Designing a minibinder for bacterial chorismate mutase

A leucine surrounded by charged neighbours marks this site on the target, a bacterial chorismate mutase. The binder is a helical protein of 94 residues.

Target sequence: MIAAIRGAITIEANNEEDIKLATIELVDTIYKENNLVSEEIISLIFSVTKDITAANPAKFFRENFATDIPLFCVQEAEMEKAIPLCIRVIIHCEKTKKQTKHIYLRRAMELRPDLK

Starting binder: DFFDRRFRELEESPSPAMRALARLMRRAFREHGLSDDRDLISLFYRFLARVMRGDRAKAERFMRQIREGLRRALGEGVLEEEVEEVLRRVREGQ

Here is the predicted structure of the unmutated complex.
């Protein structure tokens, strides 16, 4: 069964350390809450807001999770009211059950209040 | 385990502050069952980012917030020795 899991997290400032640890936090939480392992992942796409330029979340995913999964990082479309310093992800995966948990962390929780 | 790799990386760090952090995280998340506390987990990651940047003042601020989170979750005195060890190492620039 194919499922899609969404996630988002924010960072404190545009630097490599913040991007790295926020990426790891987000992906670890998605894995834990969905009982997901890298072998179940078909692909994933990161997006970053325009103000995130110091590093690519895809690098930290490869270093900390898996190197053989198709992944891509895009810039989030610029919107006047968008939350700043935000990393988002969508993961397509194979699961035995369709039930999924979308993960919104730190300031990104304010993007999906209906998920609280 | 979802956190096993993170604990292992910290335990193997040349930084005494990072090794002290690993002991605190292991006890908080495995021994005391706090692995579902998203706010506390986020504070640990934010603390770690500040240590990696060498920002000792902000690292101490995040560790004090971690202390408050642990006190609320576990009560006074629990894991205080581990928190104090992390703070001492951060203050010493370790």
């Amino acid at each position: 069964m194919i499922a899609a899991i969404r996630g988002a997290i924010t960072i404190e400032a545009n630097n490599e350390e913040d991007i790295k640890l926020a990426t790891i936090e987000l992906v670890d939480t998605i894995y834990k809450e969905n009982n997901l392992v890298s072998e179940e992942i078909i692909s994933l796409i990161f997006s970053v807001t325009k103000d995130i330029t110091a590093a690519n979340p895809a690098k930290f995913f490869r270093e900390n999770f898996a190197t053989d999964i198709p992944l891509f990082c895009v810039q989030e479309a610029e919107m006047e009211k968008a939350i700043p310093l935000c990393i988002r992800v969508i993961i397509h995966c194979e699961k035995t059950k369709k039930q999924t948990k979308h993960i919104y962390l730190r300031r990104a929780m304010e993007l999906r209040p209906d998920l609280k | 385990d979802f956190f096993d790799r993170r604990f292992r990386e910290l335990e193997e760090s040349p930084s005494p502050a990072m090794r002290a952090l690993a002991r605190l995280m292991r006890r908080a998340f495995r021994e005391h069952g706090l692995s579902d506390d998203r706010d506390l987990i986020s504070l640990f990651y934010r603390f770690l980012a500040r240590v990696m940047r060498g920002d000792r003042a902000k690292a101490e601020r995040f560790m004090r917030q971690i202390r408050e989170g642990l006190r609320r979750a576990l009560g006074e005195g629990v894991l205080e020795e581990e928190v104090e060890e992390v703070l001492r190492r951060v203050r010493e620039g370790q």

That leucine is the target's L21. It shares a helix with I24 and the acidic E17, D18, E25 and D28, while E12 and R106 lie in loops. All structures and binding changes here are computed by a model rather than measured. Each round makes replacements in the binder and compares the result with the reference, the best design so far.

Q: Round 1. How does M52->R rate as a change to binding?

A: Harmful, the model predicts. The binder's M52 lies against target E17 and L21. Arginine keeps E17 but leaves L21 and brings its positive charge near target K20. Lost hydrophobic contact and repulsion may both contribute.

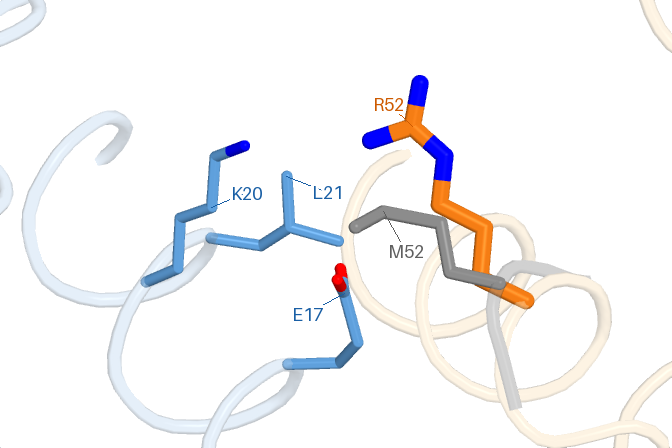
M52->R beside target E17, K20 and L21, with the old side chain gray, the new one orange and target residues blue. In every panel, a dashed line is a polar contact in that particular model; a bond that most other predictions lack is treated as absent in the text.

Q: Round 2. Does F2->L/F3->N/S42->F reduce affinity?

A: Yes, predicted affinity falls sharply, and the model cannot place the binder reliably. In the reference, both phenylalanines rest on target K32, and S42 hydrogen-bonds to target E25 and R106. A bulky ring cannot make those bonds, though any of the replacements could be responsible.

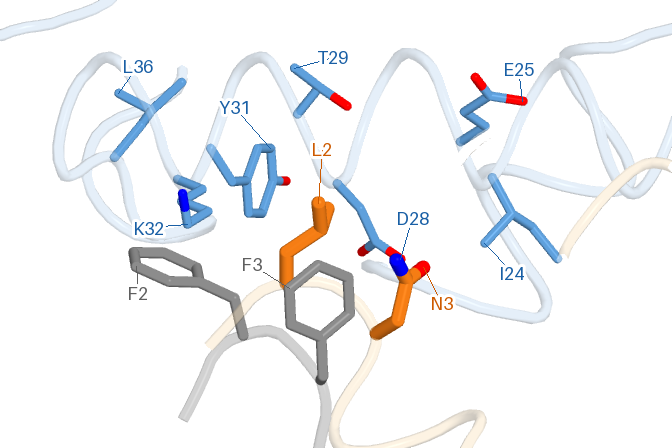
F2->L/F3->N laid onto the earlier pose, near target D28, Y31 and K32.

Q: Round 3. How is binding affected by M18->E/M52->R/E81->D?

A: Positively, in the prediction, and this becomes the reference. R52 again touches target E17 and sits near K20, while binder positions 18 and 81 have no lasting target contact before or after. Since M52->R alone fares worse, the other replacements apparently tip the balance, but the contacts do not show how.

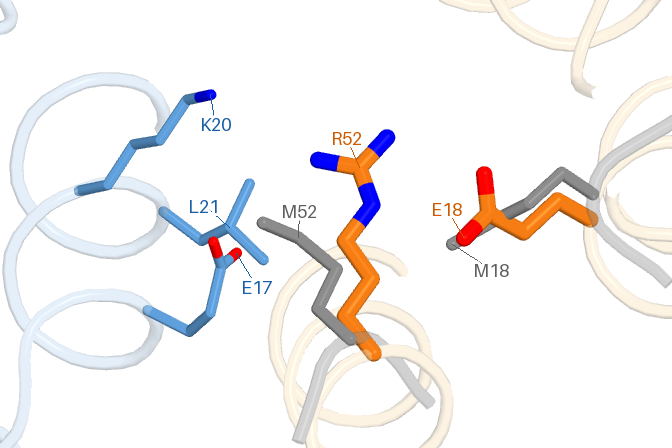
M52->R and M18->E, with target E17, K20 and L21.

Q: Round 4. Imagine a binder differing from the reference only by F62->H. How would its affinity compare?

A: Its predicted affinity is roughly unchanged. F62, in the binder's fourth helix, grazes target E12, and histidine hydrogen-bonds to it. An exposed hydrogen bond may gain little over bonding to water. The reference stays.

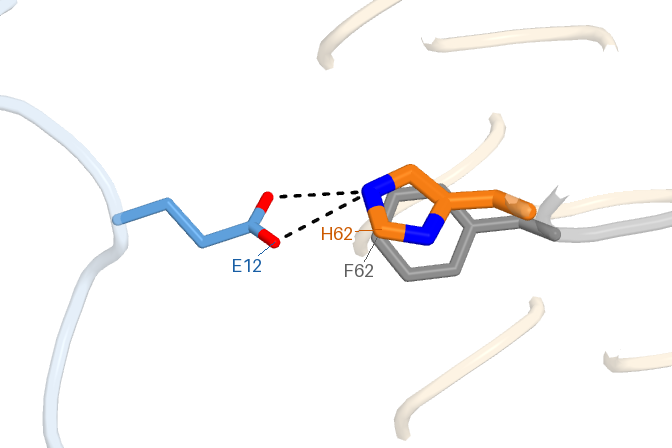
F62->H beside target E12.

Q: Round 5. What does D36->E/F62->H do to the interaction?

A: Nothing notable is predicted, so neither is kept. The longer acid at binder loop position 36 preserves the salt bridge to target K32 but approaches the like-charged E33. H62 again bonds to target E12.

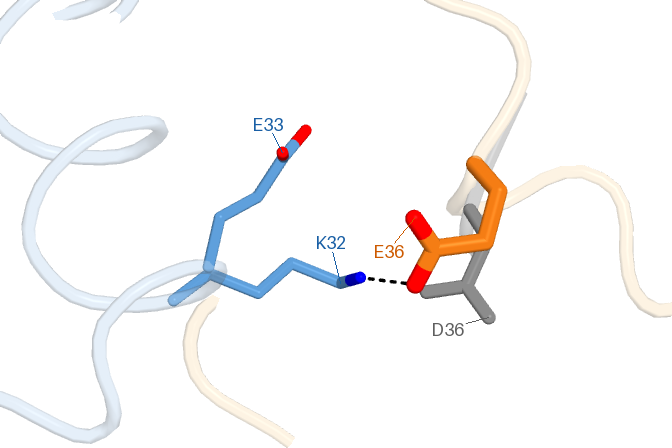
D36->E beside target K32 and E33.

Q: Round 6. How does F3->E/R6->Q rate?

A: Harmful, according to the model. In the binder's first helix, E3 bridges to target K32 but puts negative charge beside D28, where the ring used to lie. Q6 gives up arginine's salt bridge to that same aspartate, and binder D36 loses its bridge to K32. Both replacements plausibly make a poorer match for D28.

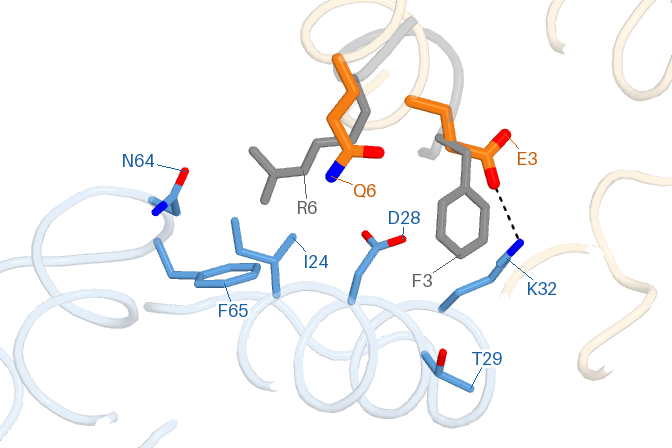
F3->E/R6->Q near target I24, D28 and K32.

Q: Round 7. Does R6->Q/L48->G reduce affinity?

A: Yes, the predicted loss is large, with no dependable binding arrangement. Besides removing R6's bridge to target D28, this strips away the leucine that meets target L21. Glycine may also weaken the binder's third helix, which carries much of the interface.

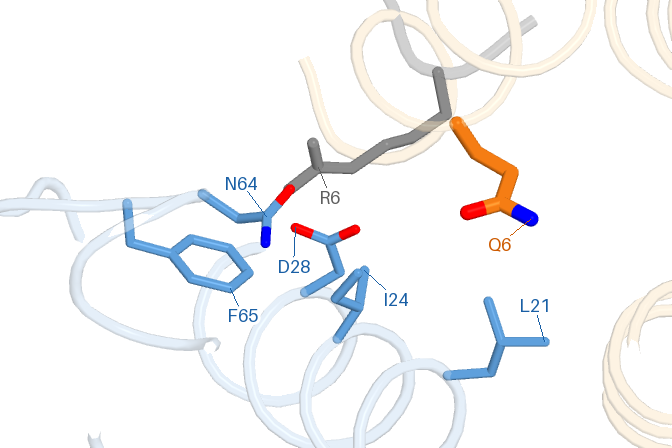
R6->Q near target I24, D28 and F65.

Q: Round 8. How is binding affected by F3->Y?

A: Positively, the model predicts, and Y3 joins the reference. The ring still rests on target K32, though its contact with D28 fades here. Elsewhere, binder S42 gains a hydrogen bond to target R106, R5 bonds to the backbone of N64, and R38 reaches L105. The new hydroxyl has no evident partner, so a subtle shift in seating may explain the gain.

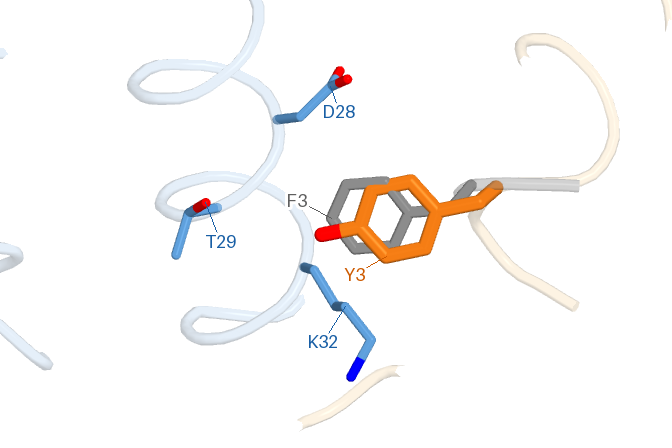
F3->Y beside target D28, T29 and K32.

Q: Round 9. How would a binder differing only by L48->F/R52->A compare?

A: Its predicted affinity is far lower, and its placement is uncertain. Binder L48 touches target L21, and R52 lies along E17. Phenylalanine may fit poorly where leucine sits, and alanine offers E17 much less surface, but the effects cannot be separated.

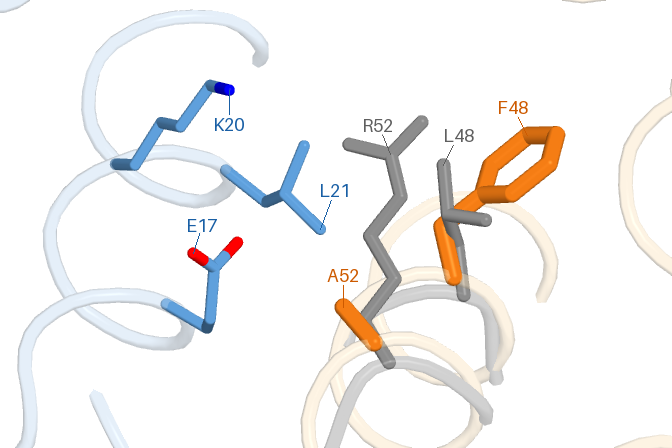
L48->F/R52->A near target E17, K20 and L21.

Q: Round 10. What does R6->S/A49->V do to the interaction?

A: It loosens it greatly in the model. Serine loses the bridge to target D28 and finds no lasting partner. Valine presses against target E17, D18 and L21, which alanine only brushes. That added contact either fails to compensate or is itself crowding.

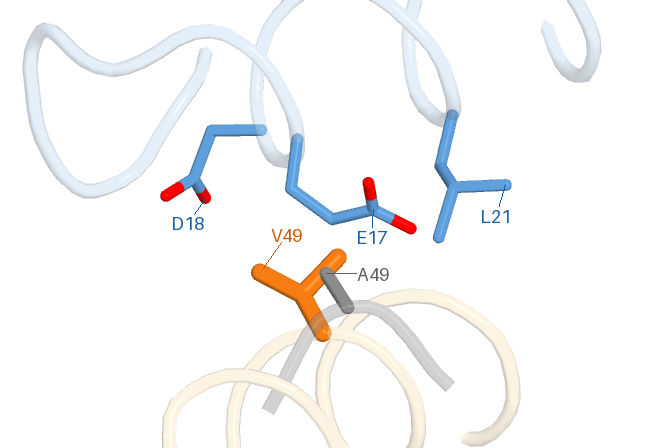
A49->V against target E17, D18 and L21.

Q: Round 11. How does S42->A/R52->K/R53->K rate?

A: Very harmful, by prediction. A42 cannot hydrogen-bond to target E25 or R106. Both lysines keep contact with target E17, but K53 lacks arginine's salt bridge to D18. Preserving charge need not preserve a bond, although the missing serine hydroxyl could also account for the loss.

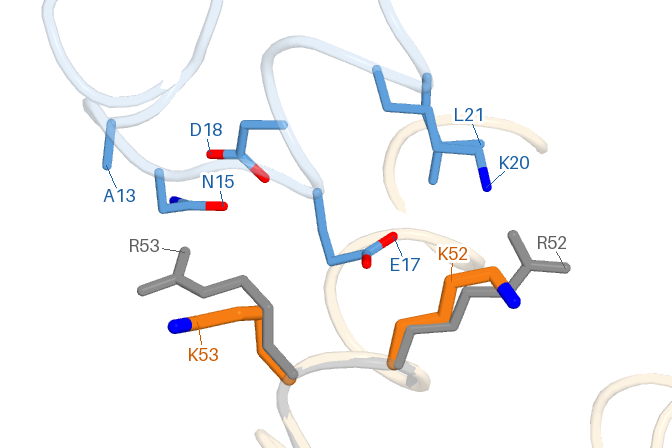
R52->K/R53->K near target N15, E17, D18 and K20.

Q: Round 12. Does R50->A/R64->E reduce affinity?

A: No, it raises predicted affinity, and both enter the reference. A50 gives up salt bridges to target E12 and D18, but binder K58 now bridges to E12, while A49 and R53 settle against D18. Removing a long side chain may let its neighbours fit better. Binder position 64 has no lasting target contact either way, yet its charge reversal may share the credit.

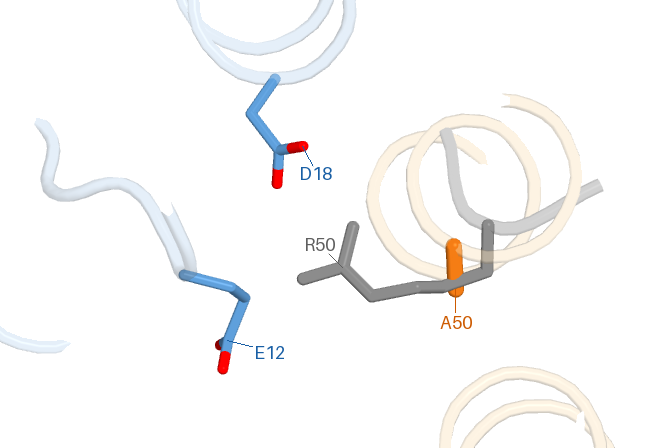
R50->A near target E12 and D18.

Q: Round 13. How is binding affected by F2->A/R38->Q/F62->H?

A: It isn't, really, in the prediction, and the reference stands. A2 loses the ring's contacts with target Y31 and K32. Q38 trades a salt bridge to target E33 for a hydrogen bond to E25 and contact with L105, while H62 bonds to E12. Gains and losses may cancel.

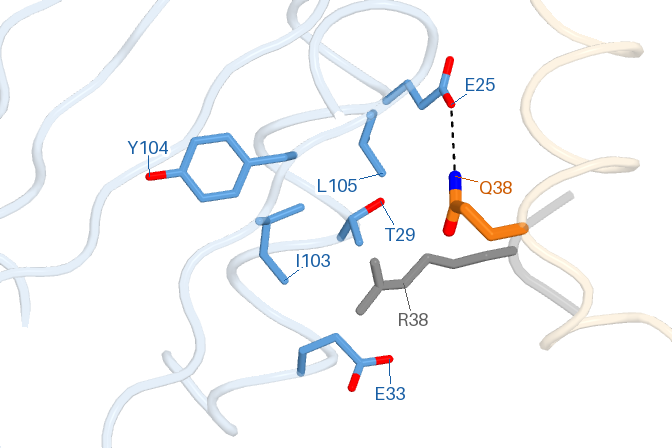
R38->Q among target E25, T29, E33 and L105.

Q: Round 14. How would a binder differing only by R38->K/S42->Q compare?

A: Its modelled affinity is much lower. K38 keeps the bridge to target E33, though it loses touch with T29. Q42 lies against target R106 and no longer bonds to E25. Since position 38 accepts glutamine in round 13, the serine replacement is the likelier cause.

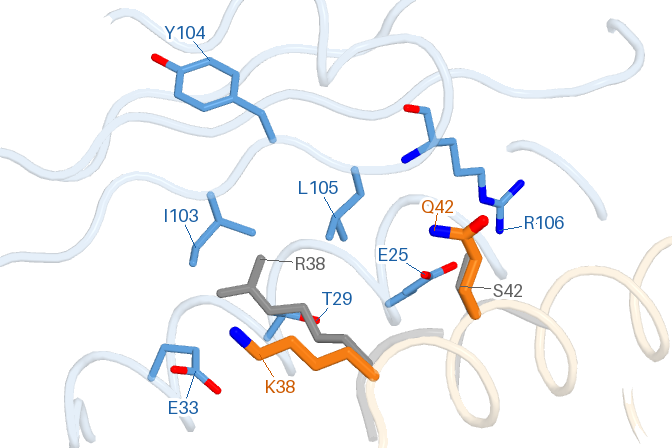
R38->K/S42->Q near target E25, E33 and R106.

Q: Round 15. What does R46->Q do to the interaction?

A: The predicted interaction holds about level, and R46 stays. Glutamine keeps the contact with target R106 while removing a pairing of positive charges, which suggests that this repulsion costs little.

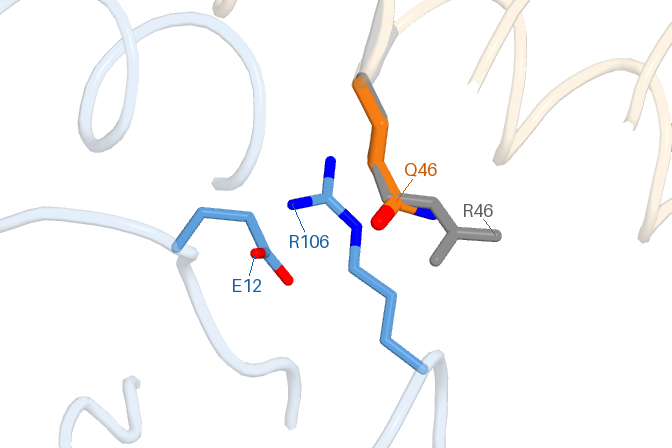
R46->Q near target E12 and R106.

Q: Round 16. How does R5->Y/S42->Y rate?

A: Severely harmful in the model, which finds no convincing placement. Binder R5 only skims target N64, whereas S42 bonds to E25. Tyrosine has a hydroxyl too, but on a large ring that probably cannot fit serine's space.

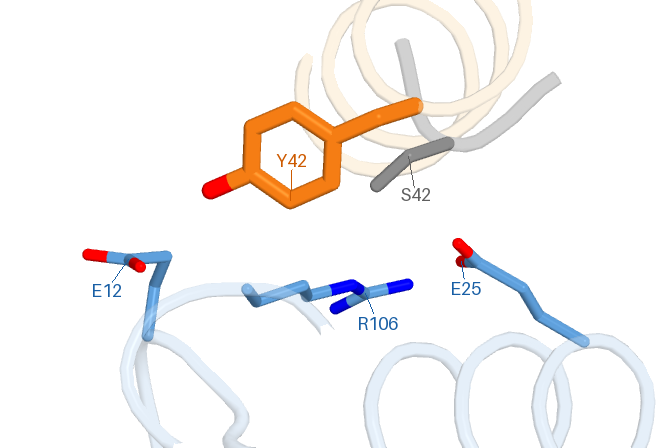
S42->Y near target E12, E25 and R106.

Q: Round 17. Does R38->L/S42->Q reduce affinity?

A: Yes, predicted affinity drops steeply. L38 touches target T29 but cannot bridge to E33. Q42 lies against target L105 and again lacks the bond to E25, a loss shared with round 14.

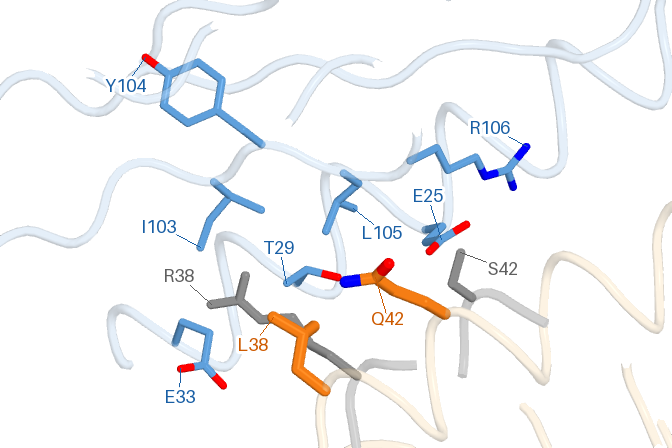
R38->L/S42->Q near target E25, T29, E33 and L105.

Q: Round 18. How is binding affected by F2->I/Y3->V?

A: Hardly at all, the model predicts, so the reference stays. The smaller side chains lose the rings' hold on target D28, Y31 and K32. Meanwhile binder R6 reaches target F65 and the backbone of N64, and S42 bonds to R106, perhaps making up the difference.

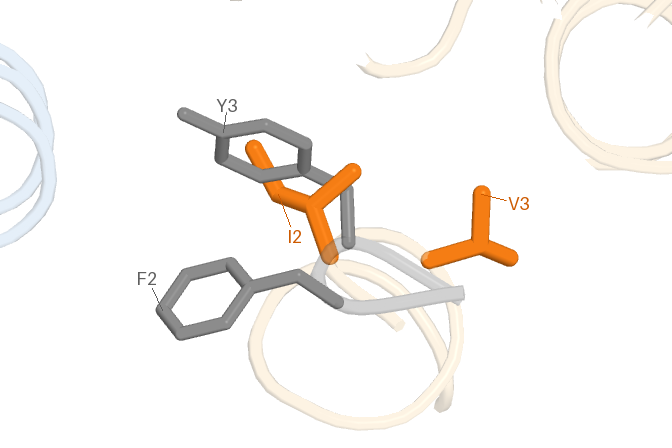
F2->I/Y3->V with the old binder laid onto the new pose, and no target residue near enough to draw.

Q: Round 19. How would a binder differing only by S42->E compare?

A: Its predicted affinity is far lower. Glutamate touches target R106, but replaces the hydrogen bond to E25 with a negative charge beside that acid. Binder A49 also loses contact with target D18, and F62 with E12. This replacement stands alone, so it directly implicates position 42, probably through both size and charge.

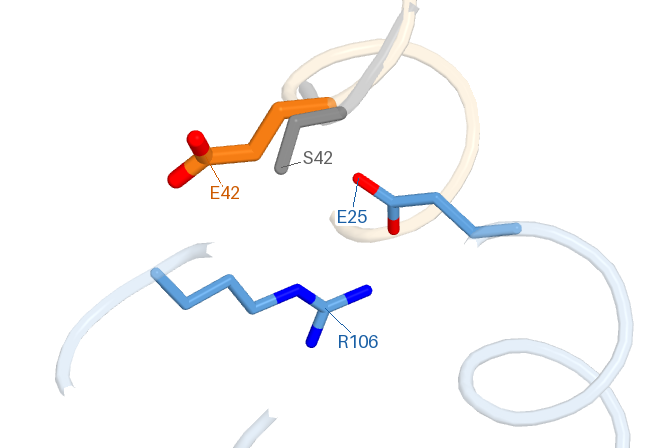
S42->E beside target E25 and R106.

The best design overall is the reference from round 12, carrying F3->Y/M18->E/R50->A/M52->R/R64->E/E81->D. It is predicted to bind far better than the start, with a confidently modelled interface.

Final binder: DFYDRRFRELEESPSPAERALARLMRRAFREHGLSDDRDLISLFYRFLAAVRRGDRAKAERFMEQIREGLRRALGEGVLEDEVEEVLRRVREGQ

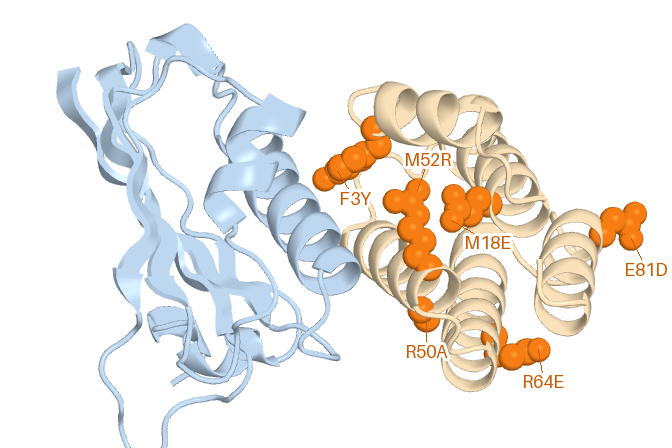
The final complex, with the target pale blue, the binder pale orange and side chains that differ from the start as orange spheres.

The predictions favor a small hydrogen-bond donor facing target E25. Every design that replaces binder S42, whether with alanine, glutamine, glutamate or an aromatic residue, fares far worse. Around target L21 they favor keeping binder L48, the small A49 and the untested Y45, which also covers I24 and bonds to D28. Glycine or phenylalanine at 48 and valine at 49 accompany large losses, though only in combinations.

For the target's acids, the predictions favor binder R6 at D28 and R53 at D18, again on evidence from combined replacements. K58 meets E12 and R52 meets E17 in the final model, although arginine at 52 is no gain by itself. More salt bridges are not automatically better, since the best design has alanine at 50. Tyrosine is favored over phenylalanine at binder position 3, while positions 2, 3, 36, 38, 46 and 62 tolerate some variation. Above all, the predictions favor keeping bulk and negative charge out of position 42.